The starting design is a nanobody (VHH) against a putative gamma-glutamylcyclotransferase from Actinocorallia.

Target sequence: MPDLFVYGTLRFPEILEALLGRVPRLSPASADGWRVAALPGLAYPGLVRAEGRAEGLVVEGLAEAELEILHAYEDDDYTVETVPLTDGRRALAYVWRHAALPDAWDPAAFDVAAWVPVCVAFRAELPRDRAPREAG

Starting binder: QVQLQESGGGLVQAGGSLRLSCAASGSIDDSTVLGWYRQAPGKQRELVAVIYREIIKYADSVKGRFTISRDNAKNTVYLQMDSLRPEDTAVYYCNAVYIRSRIKEYWGQGTQVTVSS

Here is the predicted structure of the unmutated complex.
Amino acid sequence: MPDLFVYGTLRFPEILEALLGRVPRLSPASADGWRVAALPGLAYPGLVRAEGRAEGLVVEGLAEAELEILHAYEDDDYTVETVPLTDGRRALAYVWRHAALPDAWDPAAFDVAAWVPVCVAFRAELPRDRAPREAG
Amino acid sequence: QVQLQESGGGLVQAGGSLRLSCAASGSIDDSTVLGWYRQAPGKQRELVAVIYREIIKYADSVKGRFTISRDNAKNTVYLQMDSLRPEDTAVYYCNAVYIRSRIKEYWGQGTQVTVSS
Repeated sequence: MPDLFVYGTLRFPEILEALLGRVPRLSPASADGWRVAALPGLAYPGLVRAEGRAEGLVVEGLAEAELEILHAYEDDDYTVETVPLTDGRRALAYVWRHAALPDAWDPAAFDVAAWVPVCVAFRAELPRDRAPREAG
Repeated sequence: QVQLQESGGGLVQAGGSLRLSCAASGSIDDSTVLGWYRQAPGKQRELVAVIYREIIKYADSVKGRFTISRDNAKNTVYLQMDSLRPEDTAVYYCNAVYIRSRIKEYWGQGTQVTVSS
């Protein structure tokens, strides 16, 4: 299963737990040639090509059903691309499809606690056949 | 595009009550995540209350004094504020998050609540 590079709302363990029912293994990671950009009118960011380095985490050991949940959460405003990381790993990443602000997004300013209920609600409203299965 | 319009703010003496209303221009239903936030001068915006279906969460500072409720038929969310204190003085913002198919978040323009001693 491919690794996923996360840089925005999915970098927070609380949000992964709300969406997946568990916190997958996370390890620090960076990608050169990208930046984590603030977006017009949105509290969450986008990954866009630029000079610089995007900081984030790799999410390891995702099941296919879990990836489907995360793809639905990010929806069609992002594309999925394979991104080389500075440590030699390659991971999938959600790349923003639209215009972004020149400003960097600040993860410390994001209100994780306020966003968790949204994620819980989103997961609860997904069709059942997209829910991850827990193997016995 | 959904627009949210708060009303019911104003000046009230400590110990008094106010009821805030927020009308949405679009339909709301039980899957819509509705909330009230507030921002005092020089402070960050903070969650006051959120309602999603039967699930209600309050900030510790307002538990027992504030009640969030919704009327889906009127596309309206309410915040009943009782036993008001001067520290409740803030601009109160309505928030709606639509979560079917995609997440879309909307904010109102805010309504001032001032609690005098």

Numbering is sequential along each chain, not an antibody scheme. Structures and binding outcomes alike are computed from predictions, not measured.

The binder sits on a largely helical surface. In CDR3, Val97, Ile99 and Ile103 cover a hydrophobic patch formed by the target's Tyr73, Trp115, Val118, Ala121 and Phe122. Binder residues Ser31, Tyr52, Arg53 and Arg100 gather around target Glu125, while Arg102 pairs with target Asp75 and Asp77. Framework Tyr37 rests on target Ala114. Each round modifies the best design so far, the incumbent.

## Round 1: V33L + I99F

V33L + I99F seems to diminish predicted affinity sharply. In the incumbent, CDR1 Val33 grazes target Ala121, and Ile99 lies against target Ala121, Phe122 and Glu125. The variant cannot be placed reliably. Both side chains grow beside the same helix, so crowding is a plausible cause.

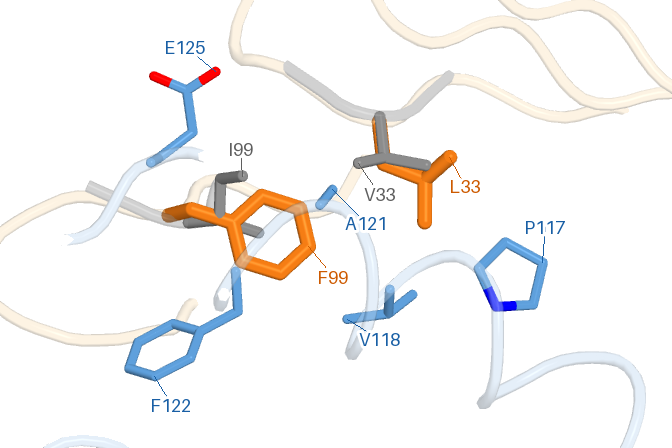
V33L + I99F is laid onto the earlier pose near target Val118, Ala121 and Phe122, with old side chains gray, new ones orange and target residues blue. The close-ups each come from a single predicted structure, whose polar contacts are dashed; a bond that most other predictions lack is treated as absent in the text.

## Round 2: Y52V + R102N

From what the model says, Y52V + R102N likely diminishes binding greatly. Valine cannot make Tyr52's hydrogen bond to target Glu125, and asparagine lacks the charge for Arg102's salt bridges. No dependable pose emerges, and either loss could be responsible.

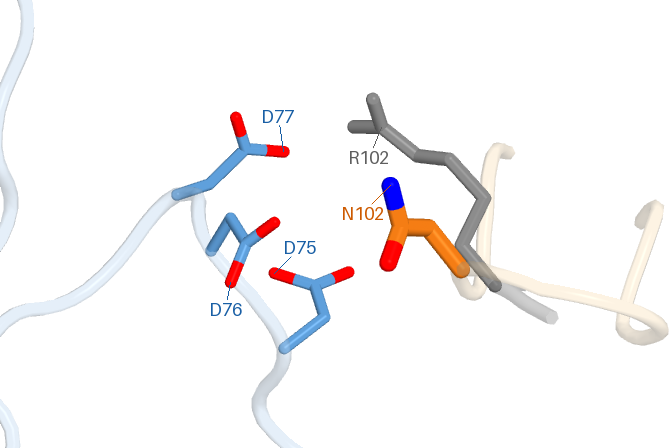
R102N is shown with target Asp75, Asp76 and Asp77.

## Round 3: S101R + E105D

According to the structural model, S101R + E105D decreases binding. Arg101 only brushes target Asp75, as serine does, so the added charge finds no salt bridge. Glu105 skims target Trp115, and the shorter aspartate adds only faint contact with target Leu42 and Tyr44. Binder Tyr52 also stops packing against target Glu125, which may contribute.

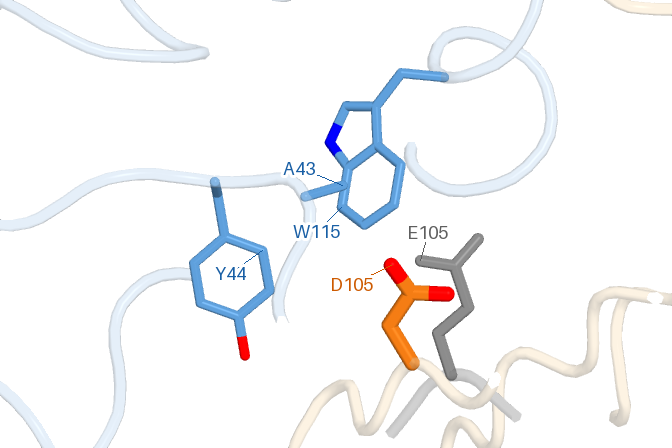
E105D is shown with target Ala43, Tyr44 and Trp115.

## Round 4: S101D + E105F

For S101D + E105F, the predicted effect is strongly unfavorable. Both original residues are marginal contacts, yet the variant has no convincing pose. Aspartate may be repelled by target Asp75, or phenylalanine may be too bulky beside target Trp115.

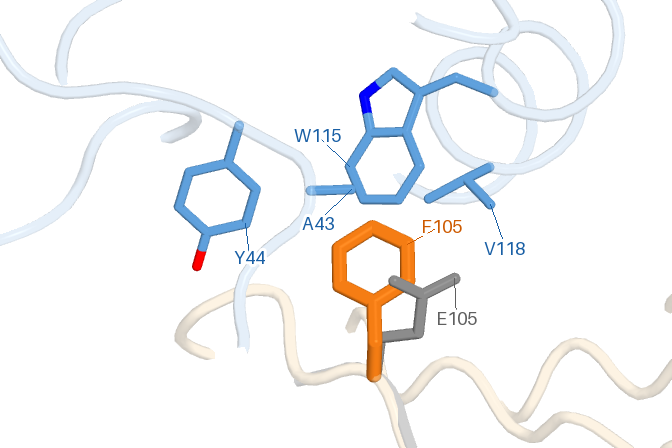
E105F is laid onto the earlier pose near target Tyr44, Trp115 and Val118.

## Round 5: I99W + R100E

With I99W + R100E in place, the binder is predicted to hold the target far more loosely. Its placement becomes uncertain. Tryptophan needs much more room than isoleucine against the helix, and glutamate replaces Arg100's salt bridge to target Glu125 with a like charge.

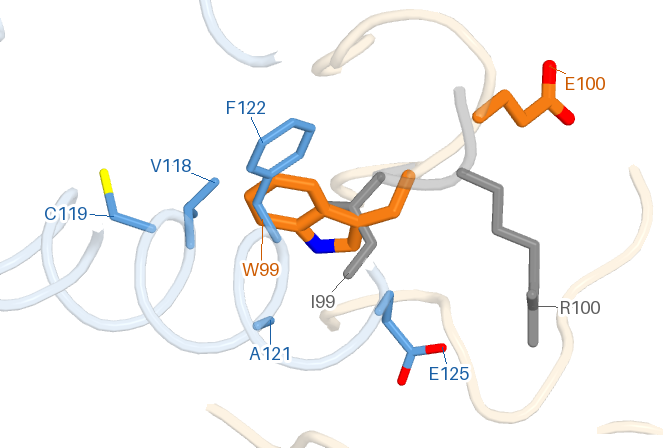
I99W + R100E is laid onto the earlier pose near target Ala121, Phe122 and Glu125.

## Round 6: Y52R + R53N

Y52R + R53N seems to cut modelled affinity steeply. These CDR2 neighbors normally hold target Glu125 by a hydrogen bond and a salt bridge. The positive charge moves by just one position, but no reliable complex results, suggesting that a nearby charge cannot replace that arrangement.

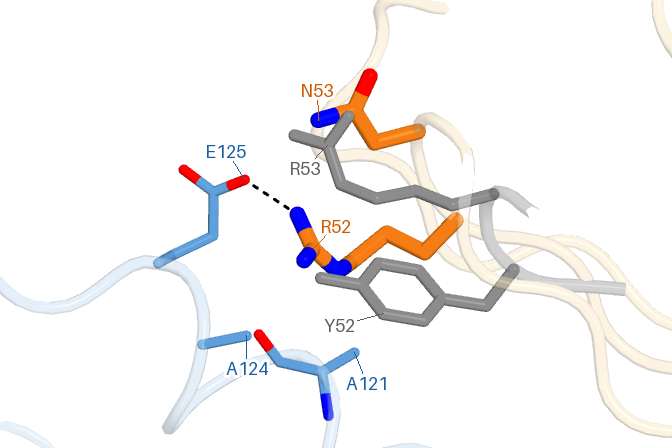
Y52R + R53N is shown with target Ala121, Ala124 and Glu125.

## Round 7: I99Y + R102H

From what the model says, I99Y + R102H likely weakens binding severely. Histidine, shorter and mostly neutral, is a poor substitute for arginine beside the target's aspartates. As with the other aromatics at binder position 99, the pose is unresolved. This hints at a size limit, although each comes with a second change.

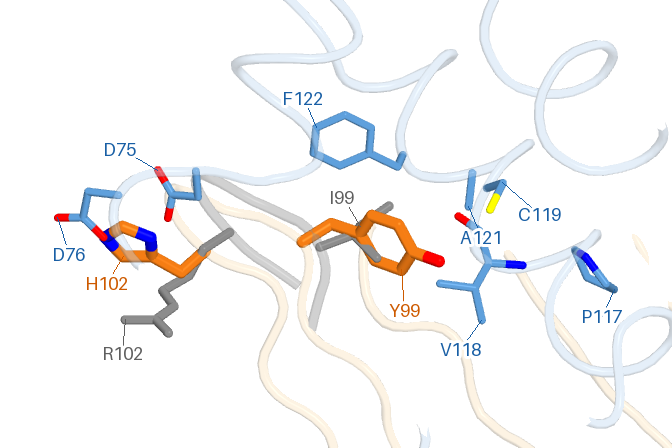
I99Y + R102H is laid onto the earlier pose near target Asp75, Ala121 and Phe122.

## Round 8: S31T + I103V

According to the structural model, S31T + I103V reduces binding. Thr31 keeps serine's contact with target Glu125. Val103, one carbon smaller than isoleucine, still meets target Tyr73, Trp115 and Phe122 but no longer reaches Val118, and binder Arg100 loses its salt bridge. A new Lys104 bridge to target Asp77 and closer Glu105 contact with target Trp115 apparently do not compensate.

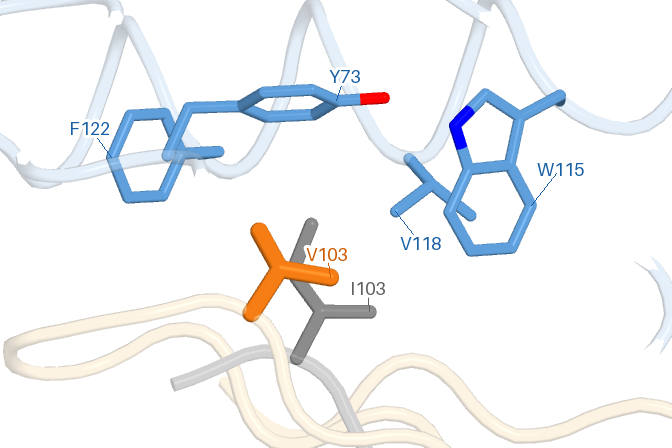
I103V is shown with target Tyr73, Trp115, Val118 and Phe122.

## Round 9: R53T + I103R

The prediction for R53T + I103R is highly unfavorable. Threonine gives up a salt bridge to target Glu125, while arginine brings a charge to the hydrophobic patch, where burying it would probably be costly. The model finds no trustworthy pose.

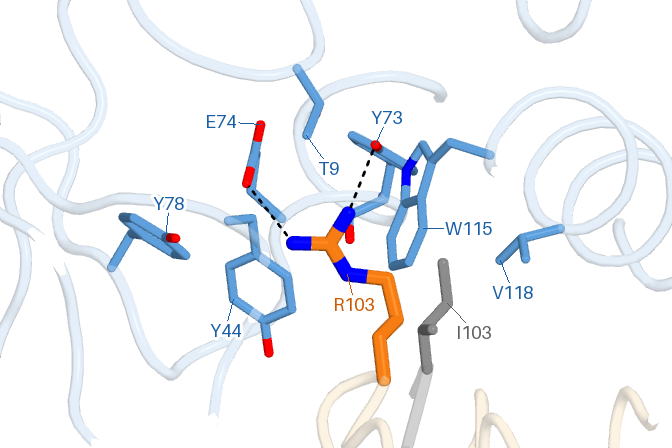
I103R is shown with target residues including Tyr73, Glu74, Trp115 and Val118.

## Round 10: S31F + Y52F

Once it carries S31F + Y52F, the binder is expected to bind much more loosely. Both original residues touch target Glu125. The changes remove two hydroxyls, including Tyr52's hydrogen bond donor, and add bulk beside the carboxylate. That may explain why no pose is well supported.

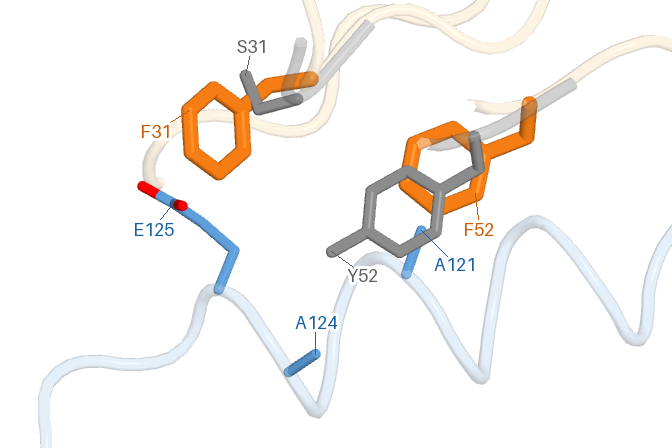
S31F + Y52F is shown with target Ala121, Ala124 and Glu125.

## Round 11: I99V + K104R

I99V + K104R seems to enhance predicted affinity greatly, and the variant becomes the incumbent. Val99 retains isoleucine's contacts with target Ala121, Phe122 and Glu125. Binder Val33 now packs against target Val118, while Tyr52 loses its packing on target Glu125 but keeps the hydrogen bond.

The smaller side chain may let the binder settle better on the helix, consistent with the aromatic results at position 99. Neither lysine nor arginine at 104 makes lasting target contact, but an indirect effect is possible, so the credit belongs to the pair.

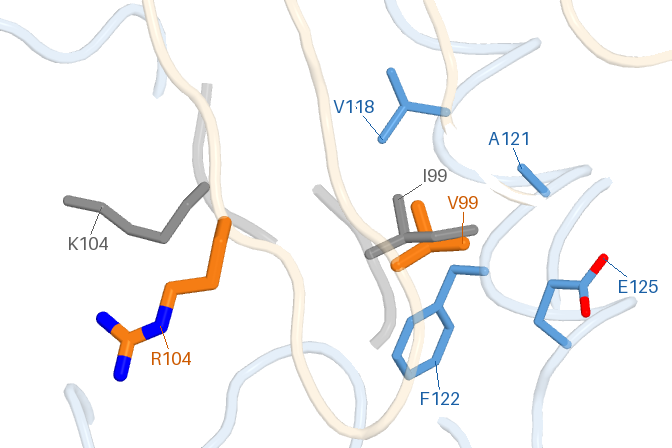
I99V + K104R is shown with target Val118, Ala121, Phe122 and Glu125.

## Round 12: Y52F + I103F

From what the model says, Y52F + I103F likely diminishes binding a great deal. Phe52 touches target Ala121 and Ala124 but cannot hydrogen bond to Glu125, and binder Val99 also loses contact with that glutamate. Phe103 keeps isoleucine's partners, and Arg102 gains a bridge to target Asp76. A weaker hold on target Glu125 is a plausible cause, though the larger ring at 103 may also fit poorly.

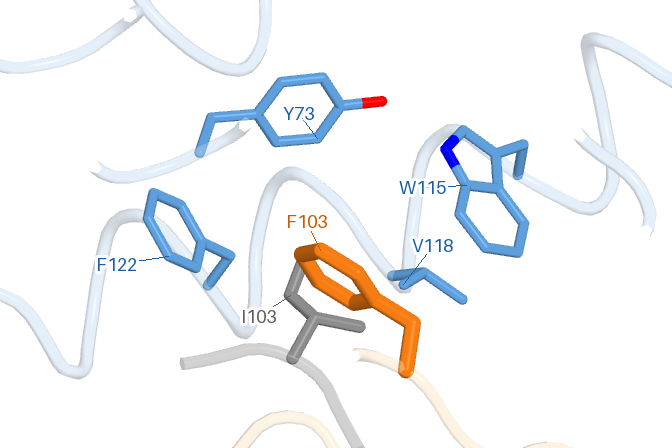
I103F is shown with target Tyr73, Trp115, Val118 and Phe122.

## Round 13: V33A + R102G

According to the structural model, V33A + R102G decreases binding drastically. The variant has no settled pose. Alanine trims the side chain that now meets target Val118, and glycine removes the salt bridge to target Asp75 while probably making CDR3 more flexible.

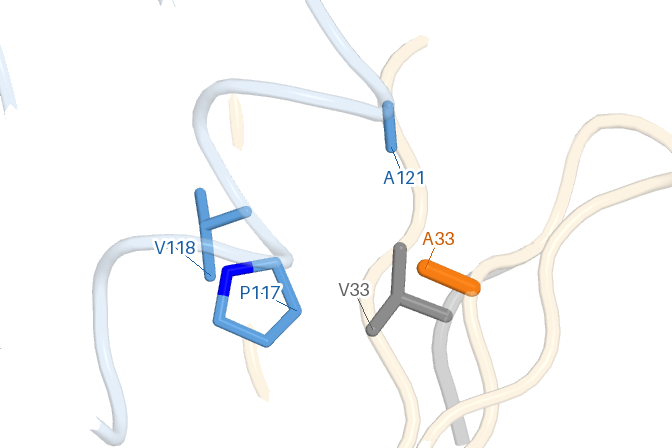
V33A is shown with target Pro117, Val118 and Ala121.

## Round 14: R53V + V97W

R53V + V97W has a strongly unfavorable computed effect. Trp97 keeps valine's contact with target Val118 and adds Trp115. However, Val53 falls out of contact, and both the salt bridge at 53 and Tyr52's hydrogen bond to target Glu125 disappear. The extra hydrophobic contact apparently cannot offset this, and tryptophan may itself shift the binder.

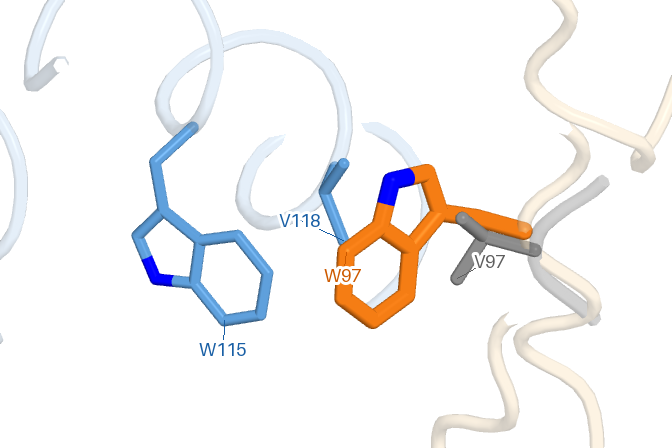
V97W is shown with target Trp115 and Val118.

## Round 15: R53K + I103L

With R53K + I103L, the binder is predicted to grip the target far less tightly. Lys53 preserves the bridge to target Glu125, but Leu103 keeps only target Tyr73 and Phe122, losing Trp115 and Val118. New contacts from Tyr52 to target Ala124 and Arg102 to target Asp76 do not rescue it. Isoleucine's branching seems to suit the patch better, though a cost from lysine is not excluded.

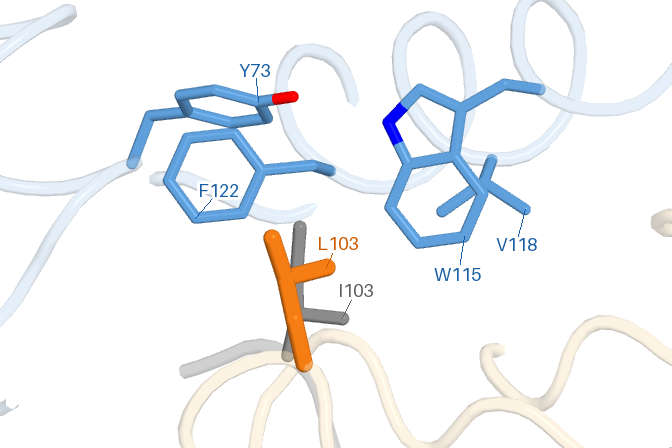
I103L is shown with target Tyr73, Trp115, Val118 and Phe122.

## Round 16: T32V + E105V

T32V + E105V seems to enhance modelled affinity, and the variant becomes the incumbent. Val105 packs against target Trp115, which glutamate only skims. A compact nonpolar group plausibly suits the indole better than a carboxylate or a bulky ring. CDR1 position 32 has no steady target contact before or after, but its contribution cannot be separated.

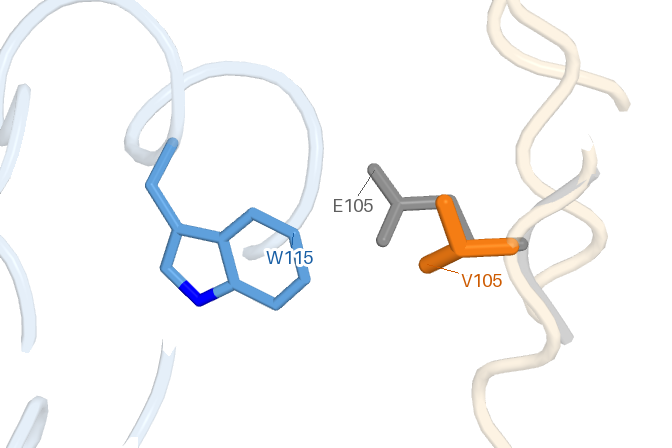
E105V is shown with target Trp115.

## Round 17: R53Y + R102S

From what the model says, R53Y + R102S likely diminishes binding sharply. Neutral residues replace the arginines that pair with target Glu125 and Asp75, and the binder can no longer be placed with confidence. Losing salt bridges on both sides of the patch is a likely reason.

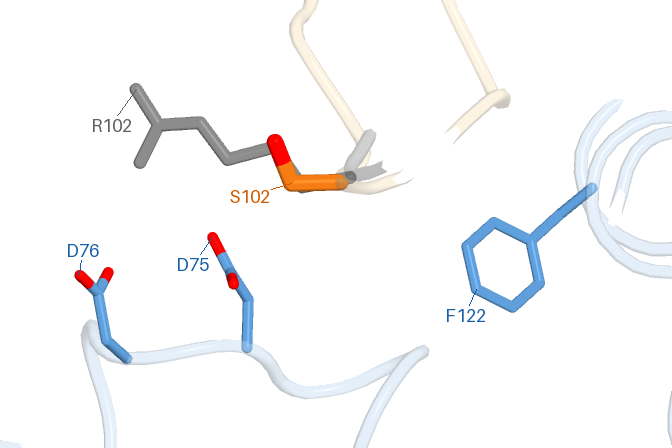
R102S is laid onto the earlier pose near target Asp75, Asp76 and Phe122.

## The resulting design

The best design is the round 16 variant, carrying T32V + I99V + K104R + E105V. It is predicted to bind far better than the start, with a confidently modelled interface in which binder Leu47 and Val50 also rest on target Ala114 and Pro117, respectively.

Final binder: QVQLQESGGGLVQAGGSLRLSCAASGSIDDSVVLGWYRQAPGKQRELVAVIYREIIKYADSVKGRFTISRDNAKNTVYLQMDSLRPEDTAVYYCNAVYVRSRIRVYWGQGTQVTVSS

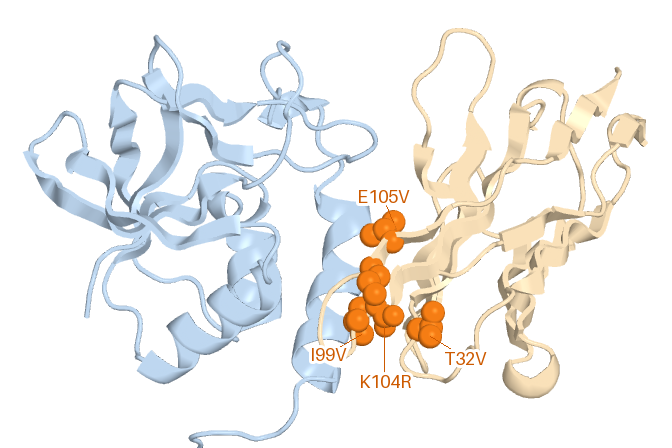
The whole final complex is shown with the target pale blue, the binder pale orange and the changed side chains as orange spheres.

## What this target wants

The predictions favor compact, branched hydrophobic side chains on the target's helical patch. Binder Ile103 spans target Tyr73, Trp115, Val118 and Phe122, and every variant replacing it fares worse. Valines at binder positions 33 and 97 meet target Val118, Val99 lies on target Ala121 and Phe122, and Val105 covers target Trp115.

Around the patch, they favor hydrogen bond donors and positive charge: binder Tyr52, Arg53 and Arg100 for target Glu125, and Arg102 for target Asp75.

They disfavor aromatics at binder positions 97, 99, 103 and 105, charge at 103, acidic residues facing the target's carboxylates, and loss of the Tyr52 hydroxyl or those arginines. All changes are tested in pairs, so these preferences for single positions remain inferences.